The target is acylphosphatase from Bacillota: MERRKYLFKGRVQGVGFRFRCFSIANELKLTGFVKNEYDGSVSMEVQGEGMIIERMIEKLYQQPFIEIEQIHYHLLNIKENEKSFEIRY

The starting antibody Fv, numbered sequentially along each chain: VH: QVQLVQSGAEVKKPGASVKVSCKASGYSLVFPLMHWVRQAPGQGLEWMGYINLGTGRAKYNEKFKGKATMTSDTSASTAYMELSSLRSDDTAVYYCARFRQRGLDDNDYWGQGTTVTVSS VL: DIVMTQSPSTLSASVGDRVTITCKASQSINDELAWYQQKPGKAPKLLISDADDLQSGVPSRFSGSGSGTEFTLTISSLQPDDFATYFCQQYDDTPYTFGQGTKLEIK

The two are predicted to dock like this:
């Protein structure tokens, strides 16, 4: 169980990326949120088993119309009692 | 365990074209971006662009639009780069590379390089 | 295009020396900078990513620092295997760009 903060750069805004994050995270029973940033990037906090989080990233790379050019993350402290994955503004 | 194996050295005349291949083994389709980088003799490195092996979409450094054409064969896990209207200043080593993909694989991978020599 | 300027272009040093190579970006690239080592006839080898994140298998005598526009690669105690050319690369924005290189030679 770990929590990761990701930053995605590329063709990631205006292409359904946050909805794909939402759908995939809920399918995989991951919790957290995804948010557009002012610079055209997308940030995401996601919590769950590391191998399952990596499966989510794998699925995101396969989505049509989305182009992840750069990605990085760092670990965060676990958030207790988080029950859903949400889209934030 | 990802390996990138490029096609062999090429010697071409000015005005010809050349197609360099880069075959990925151990490469998962989830790591789709293949980058191309060139290095002229005794010079630094220049990023030429990337191709998404899964979708065939490419993004070019503007400097190489019209010179380079990137394509892929997803079923063979192979990227191609064609250089057209070759000139002597296209003489370089051309590398394919898979850059680090945080969240999936923290390693980068480079092909061995393909030397293209353009001489009259 | 983001211009990456390395200094020095050539550096002569002895085994055991501490060496520092600097890379300056023409605009902020946050921490999206890599350092590569290249030996003659070989592909570049990634040493450091995200300015300070040492790659697995790279000796701990290599370290990176910096953010924004100024970055450094430090080799704390030079070894014979470290004589090579070093490049920085930014990946904040396309086209990705490399510094011109620093050739590290035996004094």
């Amino acid at each position: 169980m770990e929590r990761r903060k990701y930053l995605f750069k590329g063709r990631v805004q205006g292409v359904g990326f946050r909805f794909r994050c939402f759908s995939i995270a809920n399918e995989l029973k991951l919790t957290g949120f995804v948010k557009n940033e002012y610079d055209g990037s997308v940030s995401m906090e996601v919590q769950g088993e590391g191998m399952i989080i990596e499966r989510m990233i794998e699925k995101l790379y396969q989505q049509p119309f989305i182009e992840i050019e750069q990605i990085h993350y760092h670990l965060l402290n676990i958030k207790e009692n988080e029950k859903s994955f949400e889209i934030r503004y | 365990q990802v390996q990138l194996v490029q096609s062999g050295a090429e010697v071409k005349k000015p005005g010809a074209s050349v197609k360099v291949s880069c075959k990925a083994s151990g490469y998962s389709l989830v790591f789709p971006l293949m980058h191309w980088v060139r290095q002229a003799p005794g010079q630094g490195l220049e990023w030429m662009g990337y191709i998404n092996l899964g979708t065939g979409r490419a993004k070019y450094n503007e400097k190489f639009k019209g010179k380079a054409t990137m394509t892929s064969d997803t079923s063979a896990s192979t990227a191609y780069m064609e250089l057209s209207s070759l000139r002597s200043d296209d003489t370089a080593v051309y590398y394919c590379a898979r850059f680090r993909q945080r969240g999936l694989d923290d390693n980068d991978y480079w092909g061995q390089g393909t030397t293209v020599t353009v001489s009259s | 295009d983001i211009v990456m300027t390395q200094s020095p272009s050539t550096l002569s040093a002895s085994v055991g020396d501490r060496v520092t190579i600097t890379c300056k970006a023409s605009q902020s690239i946050n921490d999206e900078l890599a350092w590569y080592q290249q030996k003659p006839g070989k592909a570049p080898k990634l040493l450091i990513s995200d300015a300070d994140d040492l790659q697995s298998g790279v000796p701990s005598r290599f370290s990176g620092s910096g953010s924004g526009t100024e970055f450094t690669l430090t080799i704390s105690s030079l070894q014979p295997d470290d004589f090579a050319t070093y490049f920085c690369q930014q990946y904040d924005d396309t086209p990705y760009t490399f510094g011109q290189g620093t050739k590290l030679e035996i004094k």

Nothing here is measured in the laboratory; all structures and binding effects are computational predictions.

With H:Y50L in CDR-H2 and L:Y96F in CDR-L3, predicted binding weakens sharply. (H: and L: mark the binder's heavy and light chains; unprefixed residues are the target's.) In the starting design, H:Y50 lies against E69 and hydrogen-bonds to it, while L:Y96 hydrogen-bonds to Q70. The candidate cannot be placed reliably on the target, and neither edit can be blamed alone. The starting design remains the current lead.

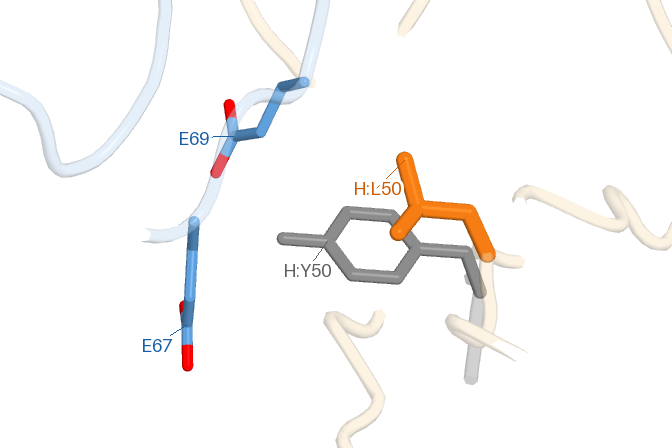
H:Y50L beside E67 and E69, with the old side chain gray, the new one orange and target residues blue. The close-ups each come from a single predicted structure, whose polar contacts are dashed; the text follows the consensus of the predictions, so the two can differ.

With L:E32Y in CDR-L1 and L:D53T in CDR-L2 installed, the next candidate is expected to prove a superior binder. L:E32 touches H72 and forms a salt bridge with K9, whereas the tyrosine keeps only the H72 contact. Position L:53 makes no lasting contact in either form, and some heavy-chain packing is lost, so the contacts do not explain the gain. Both edits enter the current lead.

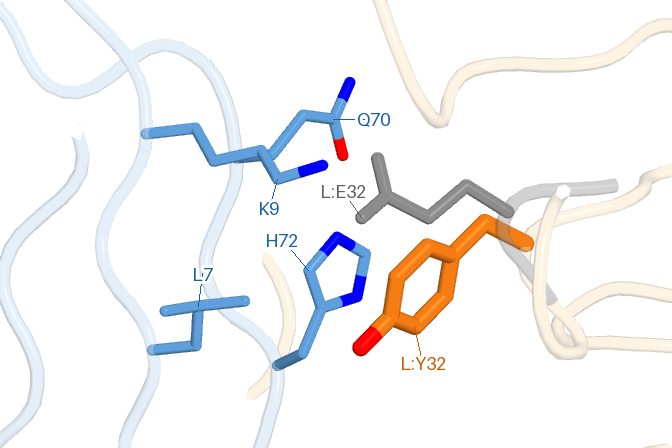
L:E32Y with L7, K9, Q70 and H72.

Carrying H:G54L in CDR-H2, the Fv is predicted to bind far more strongly, and it becomes the current lead. The glycine has no stable contact, and the leucine only grazes E58 and Y61. The binder repositions, however, bringing H:V30 against E54, H:F31 against I71 and H:P32 against Y61. H:N52 leaves E67, and H:R57 moves away from the similarly charged R11. The gain may owe more to this new seating than to leucine's own contacts.

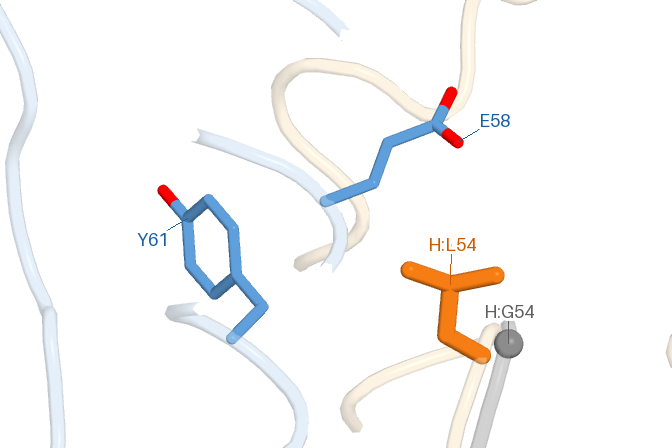
H:G54L near E58 and Y61, with the old binder laid onto the new pose.

In the model, H:F31M in CDR-H1 and H:R102Y in CDR-H3 render the binder much less sticky toward the target. The methionine gives up phenylalanine's packing on I71 and merely brushes Y61. H:R102 rests on H72 and bonds through its backbone to H72 and Y73, but the tyrosine only skims I71 and Y73. Neighbouring H:Q101 also loses its bond to the I71 backbone. Either edit could loosen the hold on this strand, and neither is kept.

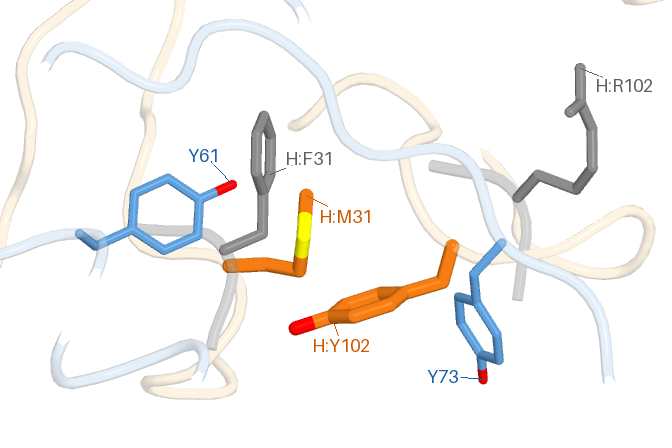
H:F31M and H:R102Y with Y61 and Y73, the old binder overlaid on the new pose.

With H:Y50K, computed binding falls steeply, so the tyrosine stays. Lysine might seem a natural partner for E69, but this candidate yields no dependable pose. A flexible, charged chain apparently cannot replace a ring lying against the glutamate.

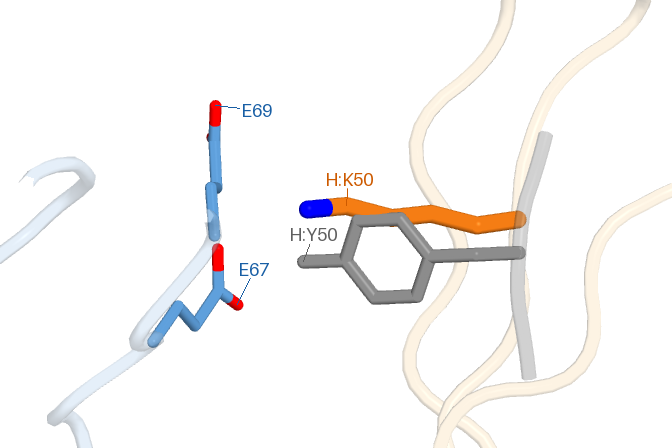
H:Y50K beside E67 and E69.

With H:P32L in CDR-H1 and H:T55Y in CDR-H2 installed, the candidate is predicted to be an inferior binder. Leucine retains proline's contact with Y61. Where threonine touches Q62, tyrosine bonds to its backbone and reaches Q63 and P64. The binder shifts, though, separating H:V30 from E54 and H:F31 from I71, and breaking the bond from H:Q101 to I71. These losses may outweigh the new contacts, and the pair is dropped.

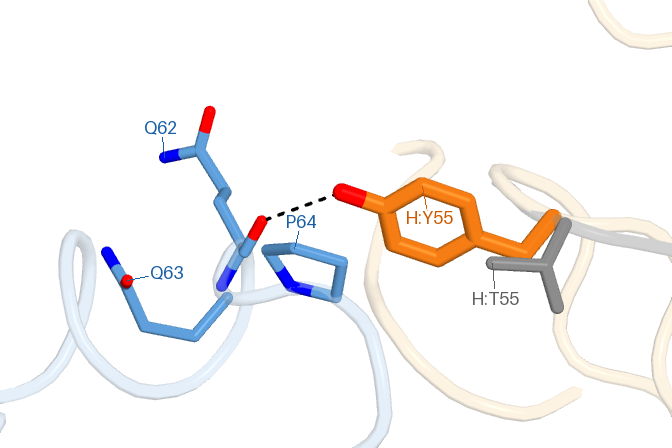
H:T55Y with Q62, Q63 and P64, the old binder overlaid on the new pose.

Carrying L:Y91N and L:Y96F in CDR-L3, the Fv is expected to bind more weakly than the current lead. Position L:91 bonds to Q70 through its backbone, which asparagine preserves. Phenylalanine at L:96 touches Q70 but lacks the hydroxyl to bond with it. That loss is a plausible cause, although this candidate does not separate the edits. Both tyrosines stay.

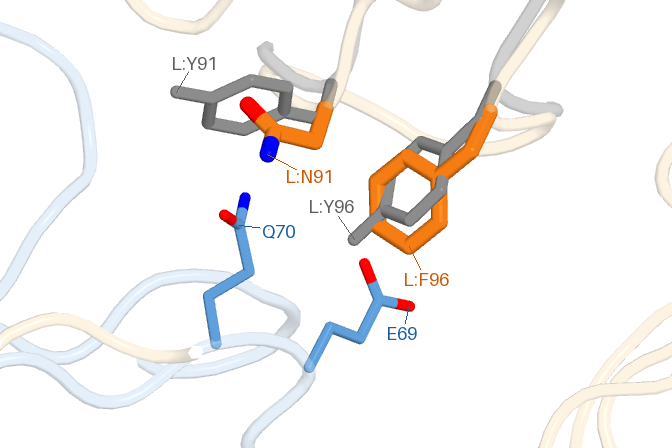
L:Y91N and L:Y96F near E69 and Q70.

Together, H:L33R in CDR-H1 and L:Y32D in CDR-L1 leave the modelled binder far less sticky. In the current lead, H:L33 rests against E69 and L:Y32 now lies against K9. Both new charges look complementary to those partners, yet no trustworthy pose emerges to explain the result. Neither edit goes forward.

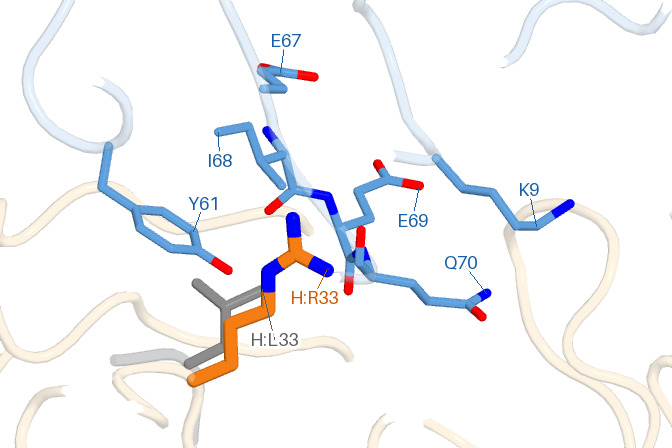
H:L33R laid onto the earlier design's pose, with K9, Y61 and E67 through Q70.

With H:F31Y, predicted binding improves. The ring keeps its packing on I71, and the added hydroxyl can account for a new hydrogen bond to the E69 backbone. Nearby, H:L33 gains contact with Y61 and H:N52 bonds to the Y61 backbone. Adding a polar anchor without sacrificing hydrophobic contact probably explains the benefit. This candidate becomes the current lead.

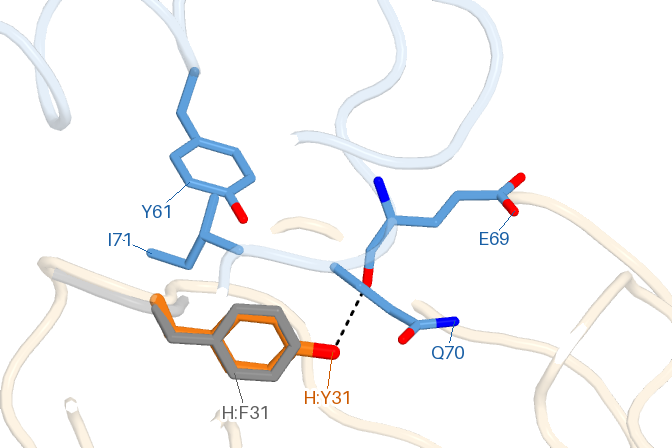
H:F31Y with Y61, E69, Q70 and I71.

With H:Y50H installed, the candidate is expected to prove a roughly equivalent binder. Like tyrosine, histidine lies against E69 and hydrogen-bonds to it, suggesting that a smaller aromatic ring can do the same job. The current lead is unchanged.

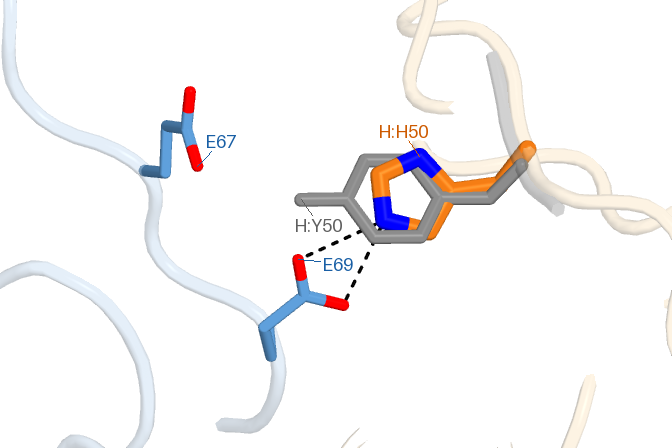
H:Y50H beside E67 and E69.

Carrying H:N52G in CDR-H2, the Fv is predicted to be a far weaker binder than the current lead. Asparagine's bond to the Y61 backbone disappears, and glycine makes only glancing contact with E67. The binder shifts, gaining a bond from H:T55 to E67 but losing the H:Y31 bond to E69 and the H:V30 packing on E54 and I57. The asparagine seems to hold the binder in register, and it is retained.

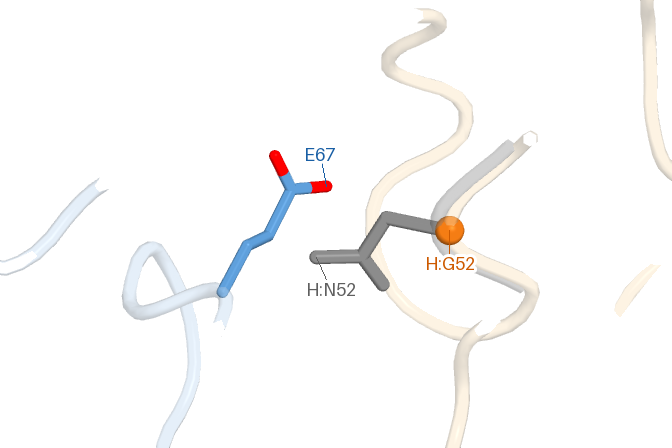
H:N52G near E67, with the old binder laid onto the new pose.

In the model, H:L104I in CDR-H3 makes the binder about as sticky as before. Both isomers nestle against I71 and Y73, so this hydrophobic patch appears to tolerate either branching pattern. H:V30 loses contact with I57 at little apparent cost. The current lead keeps leucine.

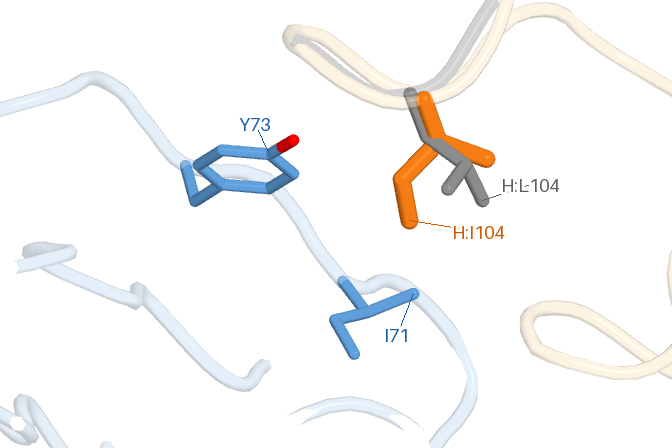
H:L104I with I71 and Y73.

With H:Y50W, computed binding holds about steady. Tryptophan forgoes the hydrogen bond to E69 but spreads across both E67 and E69. Taken with histidine and lysine, this suggests that an aromatic face matters more here than that particular bond. Tyrosine remains in the current lead.

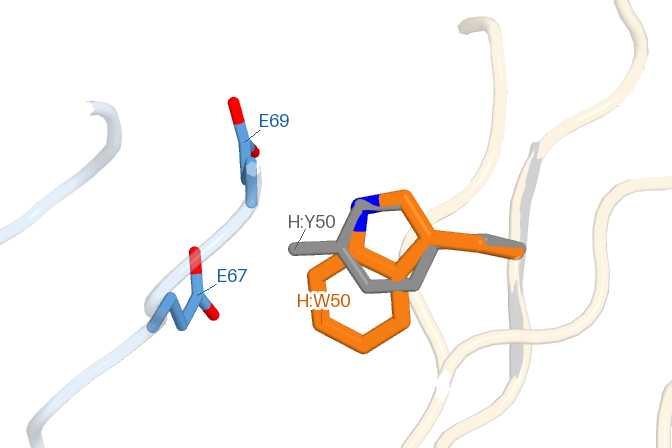
H:Y50W beside E67 and E69.

With H:Q101L and H:R102I installed in CDR-H3, the candidate is predicted to be a greatly inferior binder. Glutamine bonds to the I71 backbone and touches I71 and H72, whereas leucine finds no lasting partner. Isoleucine still touches H72 but lacks the backbone bonds that arginine makes to H72 and Y73. H:G103, H:Y31 and H:Y50 lose hydrogen bonds too. The hydrophobic pair seems to disrupt the loop's polar pairing with the strand, and it is set aside.

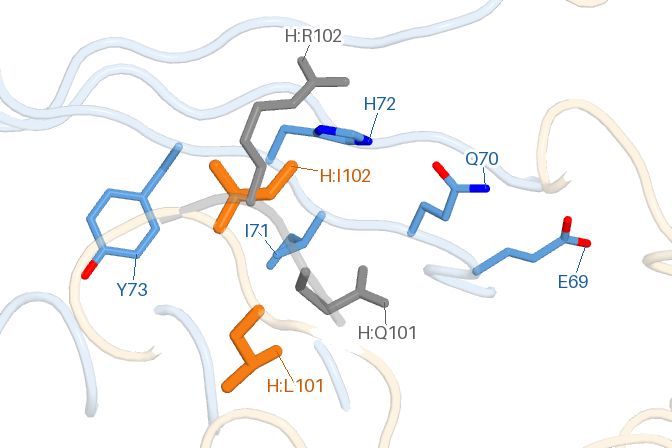
H:Q101L and H:R102I alongside E69 through Y73.

Carrying L:Y96H, the Fv is expected to bind more weakly than the current lead. Tyrosine hydrogen-bonds to Q70, which histidine scarcely reaches. The shorter side chain probably cannot put a polar group where the hydroxyl sits, so the edit is not kept.

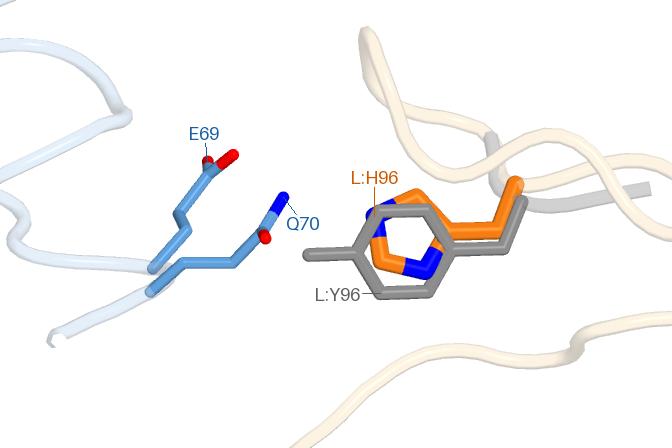
L:Y96H near E69 and Q70.

The best design overall carries L:E32Y, L:D53T, H:G54L and H:F31Y, and is predicted to bind far better than the start: VH: QVQLVQSGAEVKKPGASVKVSCKASGYSLVYPLMHWVRQAPGQGLEWMGYINLLTGRAKYNEKFKGKATMTSDTSASTAYMELSSLRSDDTAVYYCARFRQRGLDDNDYWGQGTTVTVSS VL: DIVMTQSPSTLSASVGDRVTITCKASQSINDYLAWYQQKPGKAPKLLISDADTLQSGVPSRFSGSGSGTEFTLTISSLQPDDFATYFCQQYDDTPYTFGQGTKLEIK

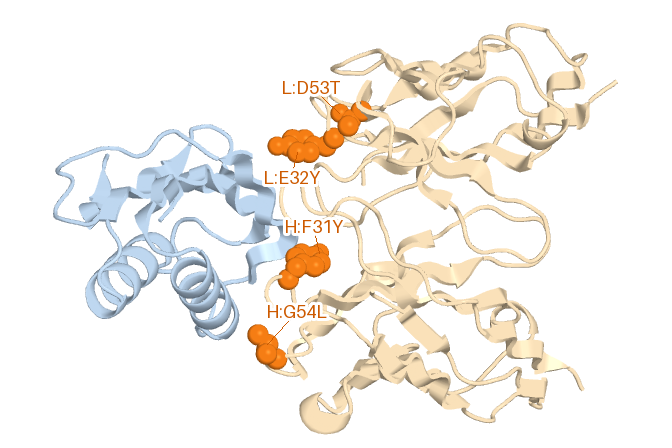
The final complex, with the target pale blue, the binder pale orange and side chains that differ from the start as orange spheres.

The predictions favor a binder that hydrogen-bonds along the target strand from E69 to Y73 while packing against the helix from E54 to Q62. On the strand, they favor tyrosine at H:31, an aromatic ring at H:50, leucine or isoleucine at H:104, and tyrosine at L:96 to reach Q70. H:Q101 and H:R102 are best kept together, preserving the backbone bonds that they and H:G103 make with the strand. On the helix side, the preference is for asparagine at H:52 and leucine at H:54, which ends up against Q62, supported by nonpolar contacts from H:V30, H:P32 and H:L33. Salt bridges from H:K59 to E69 and L:D92 to K9 are present but untested, and L:Y32, beside K9, is favored only as part of a pair with L:T53.

The predictions argue against replacing packing residues with charges merely because an opposite charge lies nearby, removing polar side chains that anchor to the target's backbone, and adding contacts around P64 at the expense of the hold on I71.